# Fitting an antibody to a helical site on von Willebrand factor A domain-containing protein 5A

A surface that mixes oily and charged side chains poses a chemical dilemma. Covering nonpolar groups releases water and favors association, but covering a charge is costly unless a partner replaces the water it loses. The helical site considered here, on von Willebrand factor A domain-containing protein 5A from otophysan fish, presents that mixture to an antibody Fv. All structures and shifts in binding described below come from calculation, not experiment.

Target sequence, possibly a single domain: MDPLLQLVSLLQLVSLQKASGCWELNASLAAVFGKTESEVANHRPAQVDGSVWATVLALIWLYACRSDDQVEWQFVAMKAASWIRSQKPEGLSQCVSDGNVLLGGQVTEGMLGI

Starting antibody: VH: QVQLQESGPGLVKPSETLSLTCTVSGGPFPLLGRPLGWIRQPPGKGLEWIGSIYYSGTTNYNPSLKSRVTISVDTSKNQFSLKMNSMTAADTAVYYCARVPLSFADEDGIYYLAGFAYWGQGTLVTVSS VL: QSALTQPPSVSGAPGQRVAISCTGSSANIGAGNYVHWYQQLPRTAPKLLIYGNEYRPSGVPDRFSGSQSGTSASLVITGLQPEDEADYFCQSLGSDRRTLVFGTGTKVTVL

Predicted starting complex, target first:
Amino acid sequence: MDPLLQLVSLLQLVSLQKASGCWELNASLAAVFGKTESEVANHRPAQVDGSVWATVLALIWLYACRSDDQVEWQFVAMKAASWIRSQKPEGLSQCVSDGNVLLGGQVTEGMLGI
Amino acid sequence: QVQLQESGPGLVKPSETLSLTCTVSGGPFPLLGRPLGWIRQPPGKGLEWIGSIYYSGTTNYNPSLKSRVTISVDTSKNQFSLKMNSMTAADTAVYYCARVPLSFADEDGIYYLAGFAYWGQGTLVTVSS
Amino acid sequence: QSALTQPPSVSGAPGQRVAISCTGSSANIGAGNYVHWYQQLPRTAPKLLIYGNEYRPSGVPDRFSGSQSGTSASLVITGLQPEDEADYFCQSLGSDRRTLVFGTGTKVTVL
Repeated sequence: MDPLLQLVSLLQLVSLQKASGCWELNASLAAVFGKTESEVANHRPAQVDGSVWATVLALIWLYACRSDDQVEWQFVAMKAASWIRSQKPEGLSQCVSDGNVLLGGQVTEGMLGI
Repeated sequence: QVQLQESGPGLVKPSETLSLTCTVSGGPFPLLGRPLGWIRQPPGKGLEWIGSIYYSGTTNYNPSLKSRVTISVDTSKNQFSLKMNSMTAADTAVYYCARVPLSFADEDGIYYLAGFAYWGQGTLVTVSS
Repeated sequence: QSALTQPPSVSGAPGQRVAISCTGSSANIGAGNYVHWYQQLPRTAPKLLIYGNEYRPSGVPDRFSGSQSGTSASLVITGLQPEDEADYFCQSLGSDRRTLVFGTGTKVTVL
């Protein structure tokens, strides 16, 4: 992948992160993944809150697609994981499984720190 | 692996201007923006923050030094510079550049820094005639 | 500019617990500004030890822990080791939330 294209995607993801550590499910975030908002929304497990879904997807994307520069985003990821744990979400295993299918990843809850 | 290296003169005469450069290597520096800080430490003393440049291009300076400090960036060379005017013996210190990895901003646009995760080795600057 | 206040020194025997306070004010730490901690071994650059009050970067042993309460933060070292002998600095945003302020520094001595 072109380094300049990788830069734009990573900076866009980081710019969308809320101070709490989460992401909102919207078209801007879906574009980072190369998806439409509808594609991302339609794959969300029914019991999973939209912000939890968006945040798990962002983590999967970082760990699956950006592993080469993990040292630069590790604090972004740790804040996001901490936020997810604070929400005590139901259906987290399904969320990670469905997110891997959507994004083509093979990350585990353990790798994400959730 | 991201590395930072300070360069510049080790000796500066009183009343003259210090000019230091920090070169960032080992990663795609433009991918991460610019949360870079300059910190100094007089021999045997504590750490003093001089100023920082943030992802937005915004600079903030220590109020006690602000009138004589400028931090700038040359993105074509992956370099950050510190200029400090009117040097005195009290400015003798080890000067560090340091970098914050990517971090988030709150809705007020104030960046929550994740701390300085990357440091240069430091360069001693002595102010003496 | 006001520094965050730390004790000048603390000491402990190997295996013991030591704690380092970092005292600010209601306008900085008490207003929710995050505290970071750095370890500085002799003649080396500082190393980030704890960020965001309590989080350890990769590679920092879990015997180091951080916390914040009220207008202060604390760094705790359990199971003190000889290699922990160093200077420790806290750091946070100042009351204006645009400037950075380091603590006065604490020398940890392992007896």

Antibody residues are marked HC (heavy chain) or LC (light chain), and residues with no chain label belong to the target. Numbering runs sequentially along each chain, without an antibody numbering scheme. The starting design, which has no reliable modelled placement on the target, serves as the first lead.

## 1. LC P57F

Phenylalanine replaces a proline in CDR-L2, whose contacts cannot be assigned in the uncertain starting complex. The variant is predicted to bind better and becomes the current lead. LC F57 lies against target V71 and Q74. Its broad ring probably covers nonpolar surface that the compact proline could not reach.

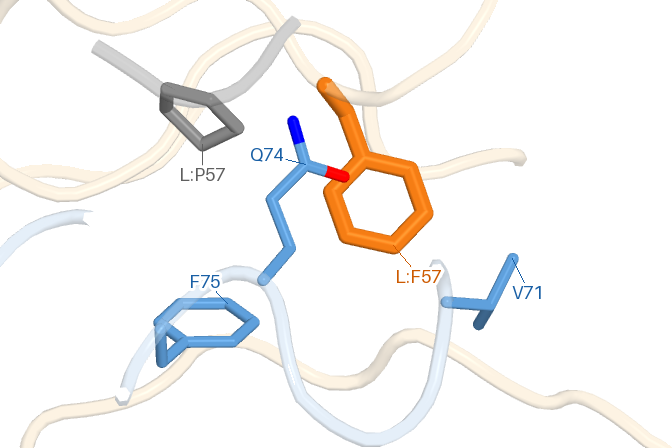
LC P57F near target V71, Q74 and F75, with the old side chain in gray, the new one in orange and target residues in blue. The close-ups each come from a single predicted structure, whose polar contacts are dashed; a bond that most other predictions lack is treated as absent in the text.

## 2. HC P28M/LC R56S

HC P28, in CDR-H1, rests on target L7, while LC R56, in CDR-L2, only grazes Q74. Predicted binding is essentially unchanged, and the current lead stays. The methionine meets Q6 and D69 instead, and the serine still skims Q74. Apparently one peripheral contact is traded for another.

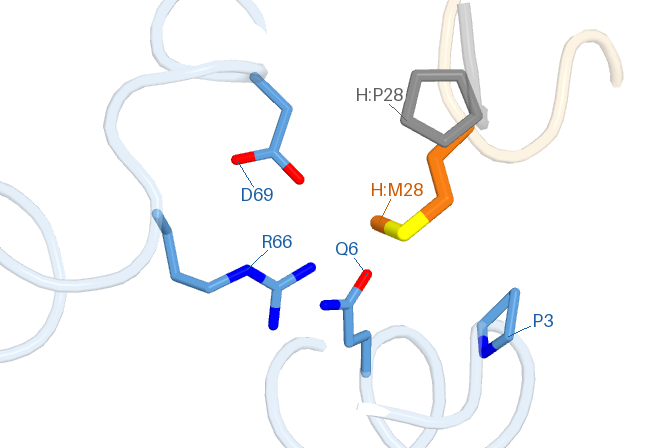
HC P28M near target P3, Q6, R66 and D69, with the earlier antibody overlaid on the variant's pose.

## 3. HC P101Y

HC P101 sits in CDR-H3, against target E72. With tyrosine here, the variant is expected to be a much weaker binder and is discarded. It cannot be placed with confidence, so its contacts are unknown. The large ring may crowd the interface, and the loop may miss proline's restraint on its backbone.

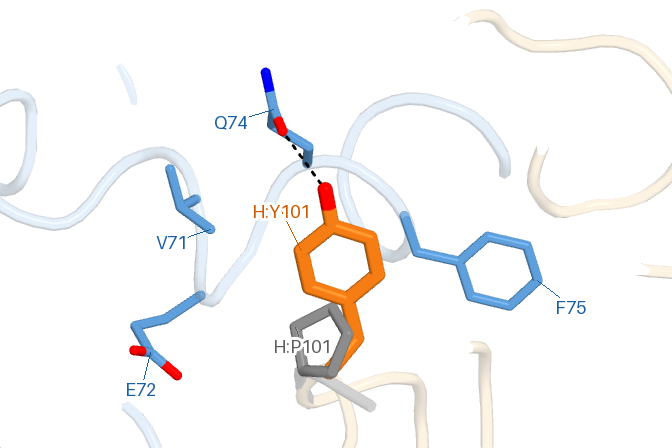
HC P101Y near target V71, E72, Q74 and F75.

## 4. HC P101T

The same proline beside target E72 now becomes threonine, which is small and polar. The result is a predicted loss, though milder than with tyrosine, and the proline stays. Again no dependable pose emerges. Since a residue of similar size also falls short, proline's shape or rigidity probably matters in itself.

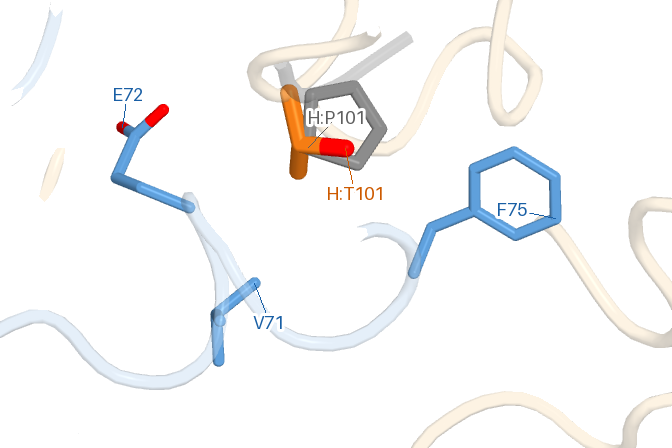
HC P101T near target V71, E72 and F75.

## 5. HC L102K

HC L102, in CDR-H3, nestles against target L10, L11, V14 and E72, and makes backbone hydrogen bonds with E72. Lysine makes the modelled interaction far weaker and is not kept. The complex becomes too uncertain to interpret. Although an acid is nearby, the surroundings are mostly hydrocarbon, where burying a charged amine is likely to be expensive.

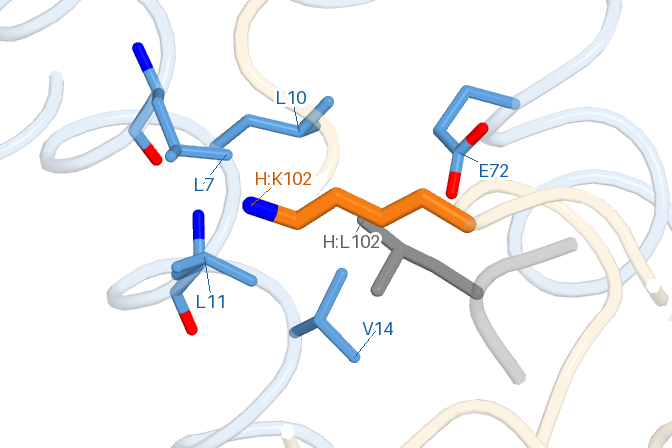
HC L102K overlaid on the earlier pose, near target L7, L10, L11, V14 and E72.

## 6. HC P28L

Leucine replaces the CDR-H1 proline that leans on target L7. The variant is predicted to bind about as well as the current lead, which is retained. HC L28 touches P3 and Q6. As with methionine, a longer aliphatic side chain seems to relocate the contact without adding to its value.

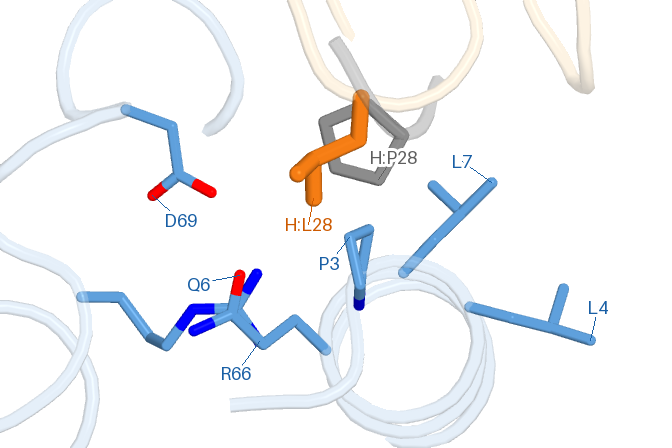
HC P28L near target P3, L4, Q6, L7, R66 and D69.

## 7. HC P30L/HC R99N

HC P30, in CDR-H1, brushes target L7, and HC R99, in CDR-H3, forms a salt bridge with E72. The pair is predicted to bind worse and is set aside. No trustworthy pose remains. Neutral asparagine cannot replace arginine's charge, which offers a plausible cause, but removing the proline may also disturb CDR-H1.

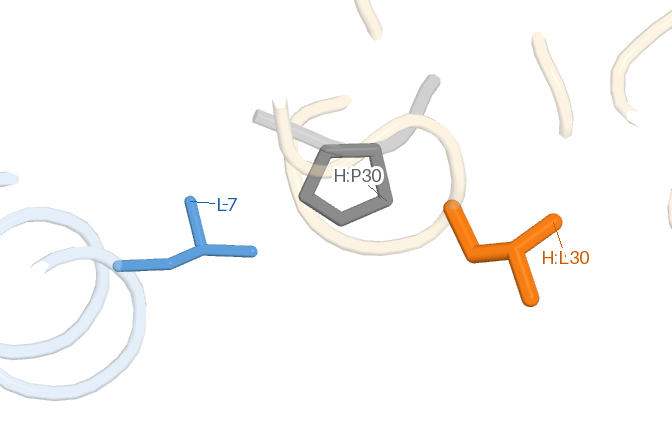
HC P30L overlaid on the earlier pose, near target L7.

## 8. HC G115L/LC Y55F

HC G115, in CDR-H3, has no consistent target contact, while LC Y55, in CDR-L2, lies against M78. Together the changes bring a large predicted loss, and the current lead stands. The antibody's position is no longer well defined. One change adds bulk and the other removes a hydroxyl, but the known contacts do not explain the loss or assign it to either.

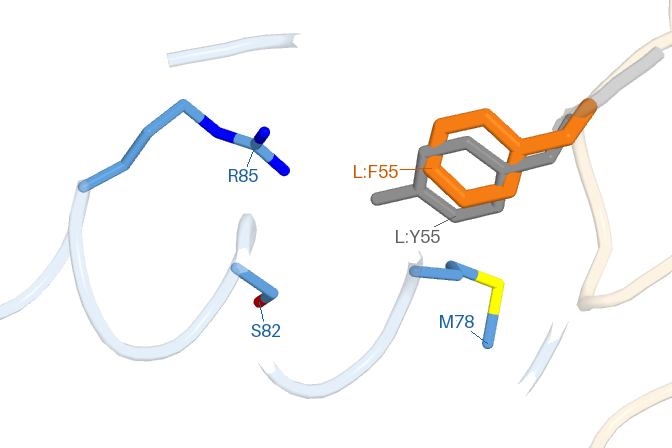
LC Y55F near target M78, S82 and R85.

## 9. HC F104Q/HC L113D

Two hydrophobic CDR-H3 residues become polar. HC F104 contacts target A19 and K79, whereas HC L113 has no lasting partner on the target. The modelled interaction gets stronger, and this variant becomes the current lead.

HC Q104 touches Q17 and hydrogen-bonds to K79 and to the backbone of Q17 and A19. HC D113 forms a salt bridge with K79. Polar partners probably suit this lysine and the accessible backbone better than hydrocarbon does, although the two contributions cannot be separated.

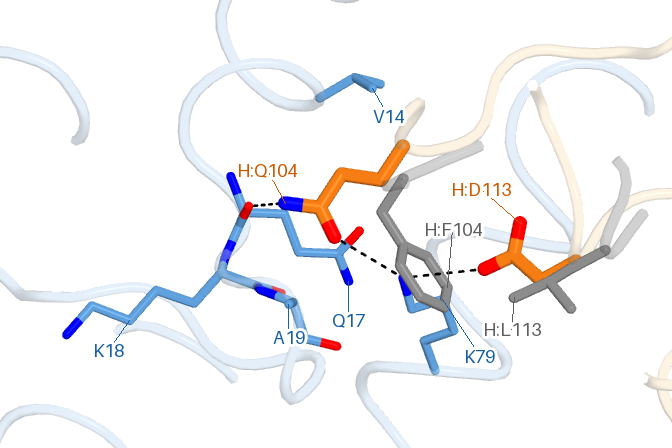
HC F104Q/HC L113D near target V14, Q17, K18, A19 and K79.

## 10. HC R34W

HC R34, in CDR-H1, makes another salt bridge with target E72. Tryptophan leaves predicted binding about level, so the arginine stays. The indole lies against L7 and E72, while HC Q104 loses its hydrogen bond to the Q17 backbone. Added packing may offset the lost charge pair, particularly with HC R99 still available to E72.

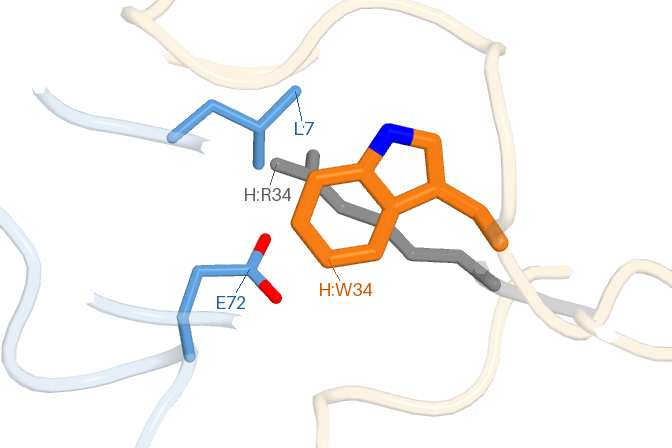
HC R34W near target L7 and E72.

## 11. LC Y55R

In the current lead, LC Y55 covers target M78 and hydrogen-bonds to R85. Arginine produces no appreciable predicted gain or loss and is not adopted. It keeps the M78 contact but puts a positive charge close to R85, while LC Y34 also reaches M78. That extra packing may compensate, and the hydrogen bond to R85 appears dispensable.

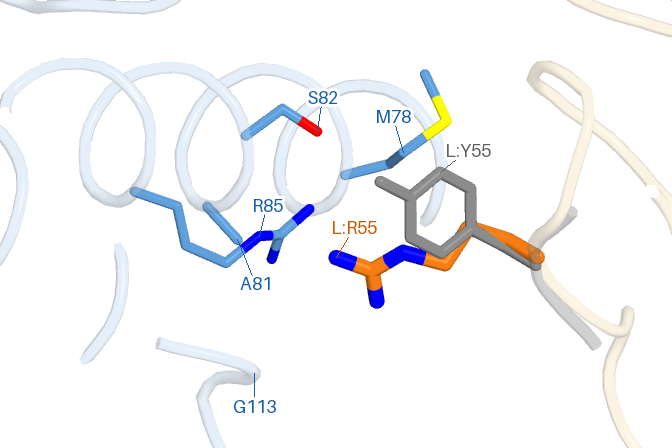
LC Y55R near target M78, A81, S82, R85 and G113.

## 12. HC L102G/LC Y51R

HC L102 contacts target L10, L11, V14 and E72, and the framework residue LC Y51 spans Q74, F75 and M78. This variant is expected to be a weaker binder and is dropped.

The glycine keeps only a backbone hydrogen bond to E72, and the arginine touches only F75. The antibody shifts, separating HC Y118 from V71, LC Y55 from R85 and LC F57 from Q74. Reduced packing on both chains is a likely cause, with neither change isolated.

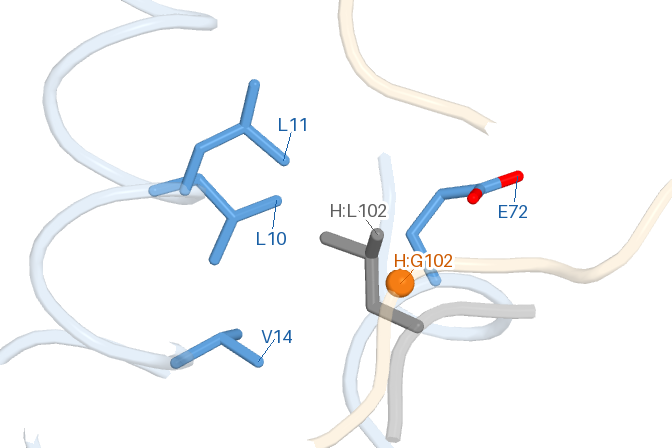
HC L102G near target L10, L11, V14 and E72.

## 13. HC P28Y/HC F29N

In CDR-H1, HC P28 by now has no regular target contact, while HC F29 rests on L7. The combination gives a predicted gain and becomes the current lead.

HC Y28 covers P3 and L4, and HC N29 only skims L7. HC L102 picks up L7 but gives up L11, V14 and its backbone-to-backbone bond with E72. HC Q104 now touches V14 and hydrogen-bonds to its backbone. Aromatic coverage of the target's N-terminal end may help, but so may the rearrangement that accompanies the pair.

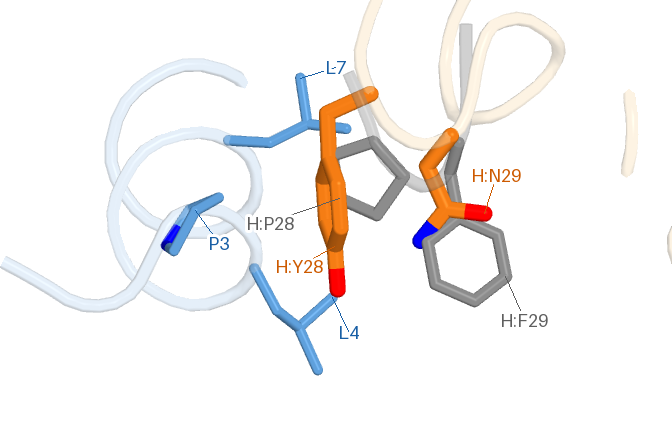
HC P28Y/HC F29N near target P3, L4 and L7.

## 14. HC P101K/HC Q104I

HC P101 abuts target E72, while HC Q104 touches V14 and S15 and hydrogen-bonds to the backbone of V14, S15 and Q17. The variant is predicted to bind far worse and goes no further. Its binding mode is unresolved. Isoleucine cannot make glutamine's side-chain hydrogen bonds, but the earlier substitutions suggest that losing the proline could account for much of the decline.

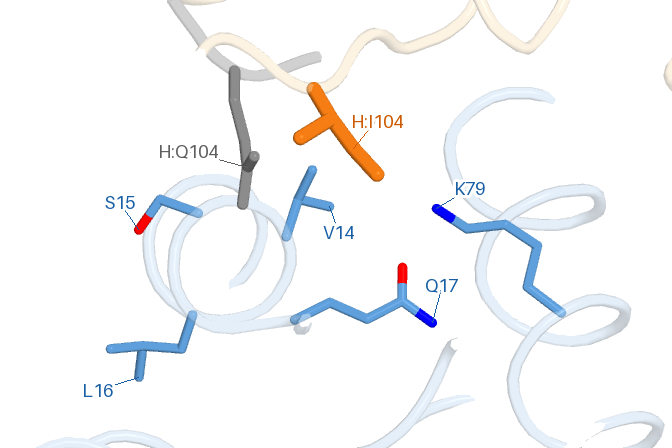
HC Q104I overlaid on the earlier pose, near target V14, S15, L16, Q17 and K79.

## 15. HC G33N/HC Y118K

HC G33, in CDR-H1, lightly touches target L11, and HC Y118, in CDR-H3, sits against V71. The modelled interaction gets weaker, so the current lead holds.

The asparagine meets L11, but the lysine finds no stable partner. HC L32 and HC L102 both lose L7. HC L102 regains V14 and swaps one backbone bond with E72 for another, and LC Y51 gains M78. Poorer coverage of V71 and L7 probably outweighs these additions.

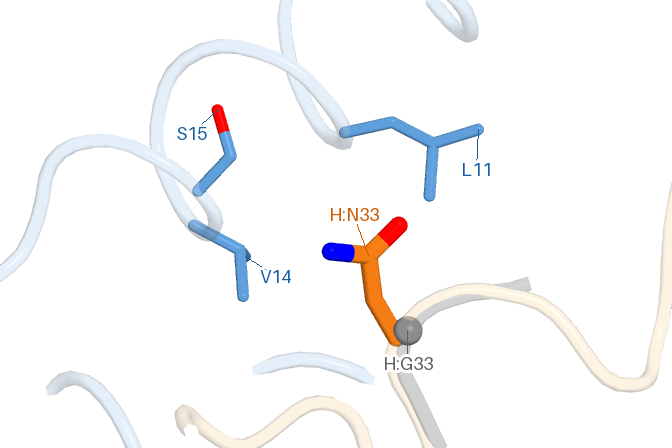
HC G33N near target L11, V14 and S15, with the earlier antibody overlaid on the variant's pose.

## 16. HC Y55F/LC G52E

HC Y55, in CDR-H2, grazes target L11, and LC G52, in CDR-L2, grazes F75. A large predicted loss follows, and neither change is kept.

The phenylalanine makes no persistent contact, while the glutamate forms a salt bridge with K79. The pose moves: HC Y28 loses L4, HC L102 trades L7 for L11, and HC Q104 loses its bond to V14. New contacts elsewhere, including LC L48 with F75, seem insufficient to compensate. Fitting glutamate into a glycine's space may drive the shift, though it is not tested alone.

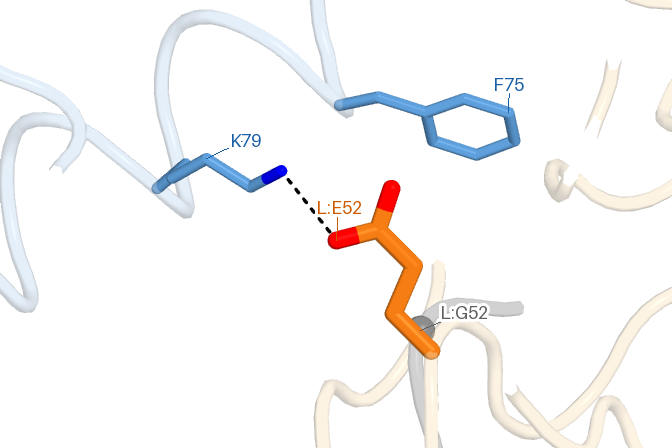
LC G52E near target F75 and K79.

## 17. HC G115L

The CDR-H3 glycine, still without a settled target contact, now becomes leucine on its own. The variant is expected to be a stronger binder and becomes the current lead.

HC L115 makes only glancing contact with F75. HC L102 regains L11, while HC Q104 loses V14 and its bond to Q17. The benefit may therefore be indirect, through the shape of the loop. Variant 8 carried the same change, so its predicted loss may reflect LC Y55F or the earlier sequence background.

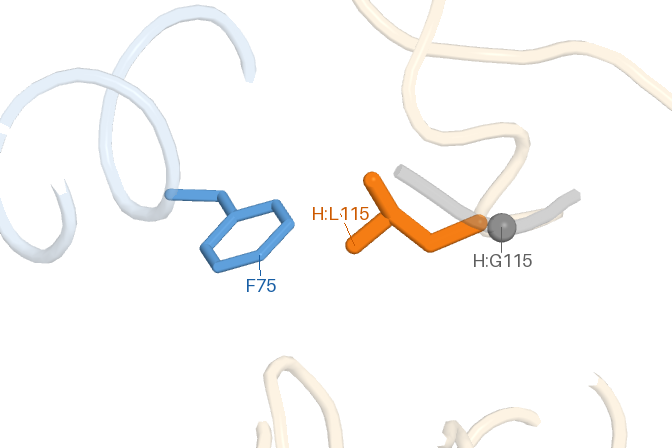
HC G115L near target F75.

## What the predictions favor

The best design overall is variant 17, which carries HC P28Y/F29N/F104Q/L113D/G115L and LC P57F. It is predicted to bind far better than the starting antibody, with a confidently modelled interface.

Final antibody: VH: QVQLQESGPGLVKPSETLSLTCTVSGGYNPLLGRPLGWIRQPPGKGLEWIGSIYYSGTTNYNPSLKSRVTISVDTSKNQFSLKMNSMTAADTAVYYCARVPLSQADEDGIYYDALFAYWGQGTLVTVSS VL: QSALTQPPSVSGAPGQRVAISCTGSSANIGAGNYVHWYQQLPRTAPKLLIYGNEYRFSGVPDRFSGSQSGTSASLVITGLQPEDEADYFCQSLGSDRRTLVFGTGTKVTVL

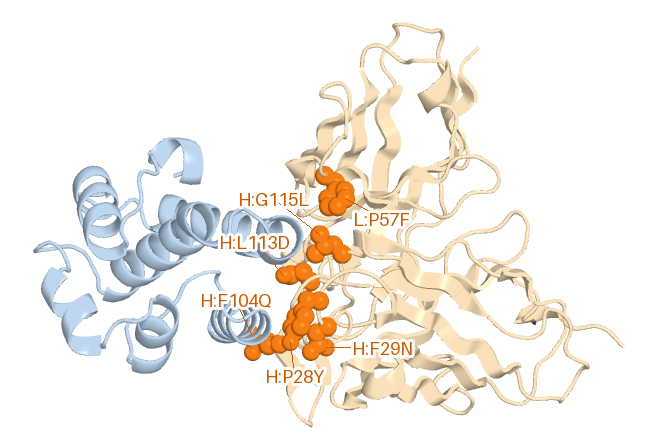
The final complex, with the target in pale blue, the antibody in pale orange and side chains that differ from the start as orange spheres.

The predictions favor nonpolar cover for the target's N-terminal helix: HC Y28 on P3 and L4, HC L32 on L7, and HC L102 across L7, L10 and L11. The other helix suits aromatic partners, with HC Y118 and LC F57 on V71, LC Y51 on Q74 and F75, LC Y34 on F75 and K79, and LC Y55 on M78.

Charge is favored where it meets a partner without displacing this packing. Target E72 pairs with HC R99 and HC R34, though tryptophan can stand in for the latter, and K79 pairs with HC D113. Within CDR-H3, the preferred residues are proline at HC 101, leucine at HC 102 and HC 115, and glutamine at HC 104, next to target S15, alongside that aspartate.

The predictions argue against replacing HC P101, putting charge at HC 102, stripping aromatic cover from V71 or F75, or adding a salt bridge at the price of the surrounding fit.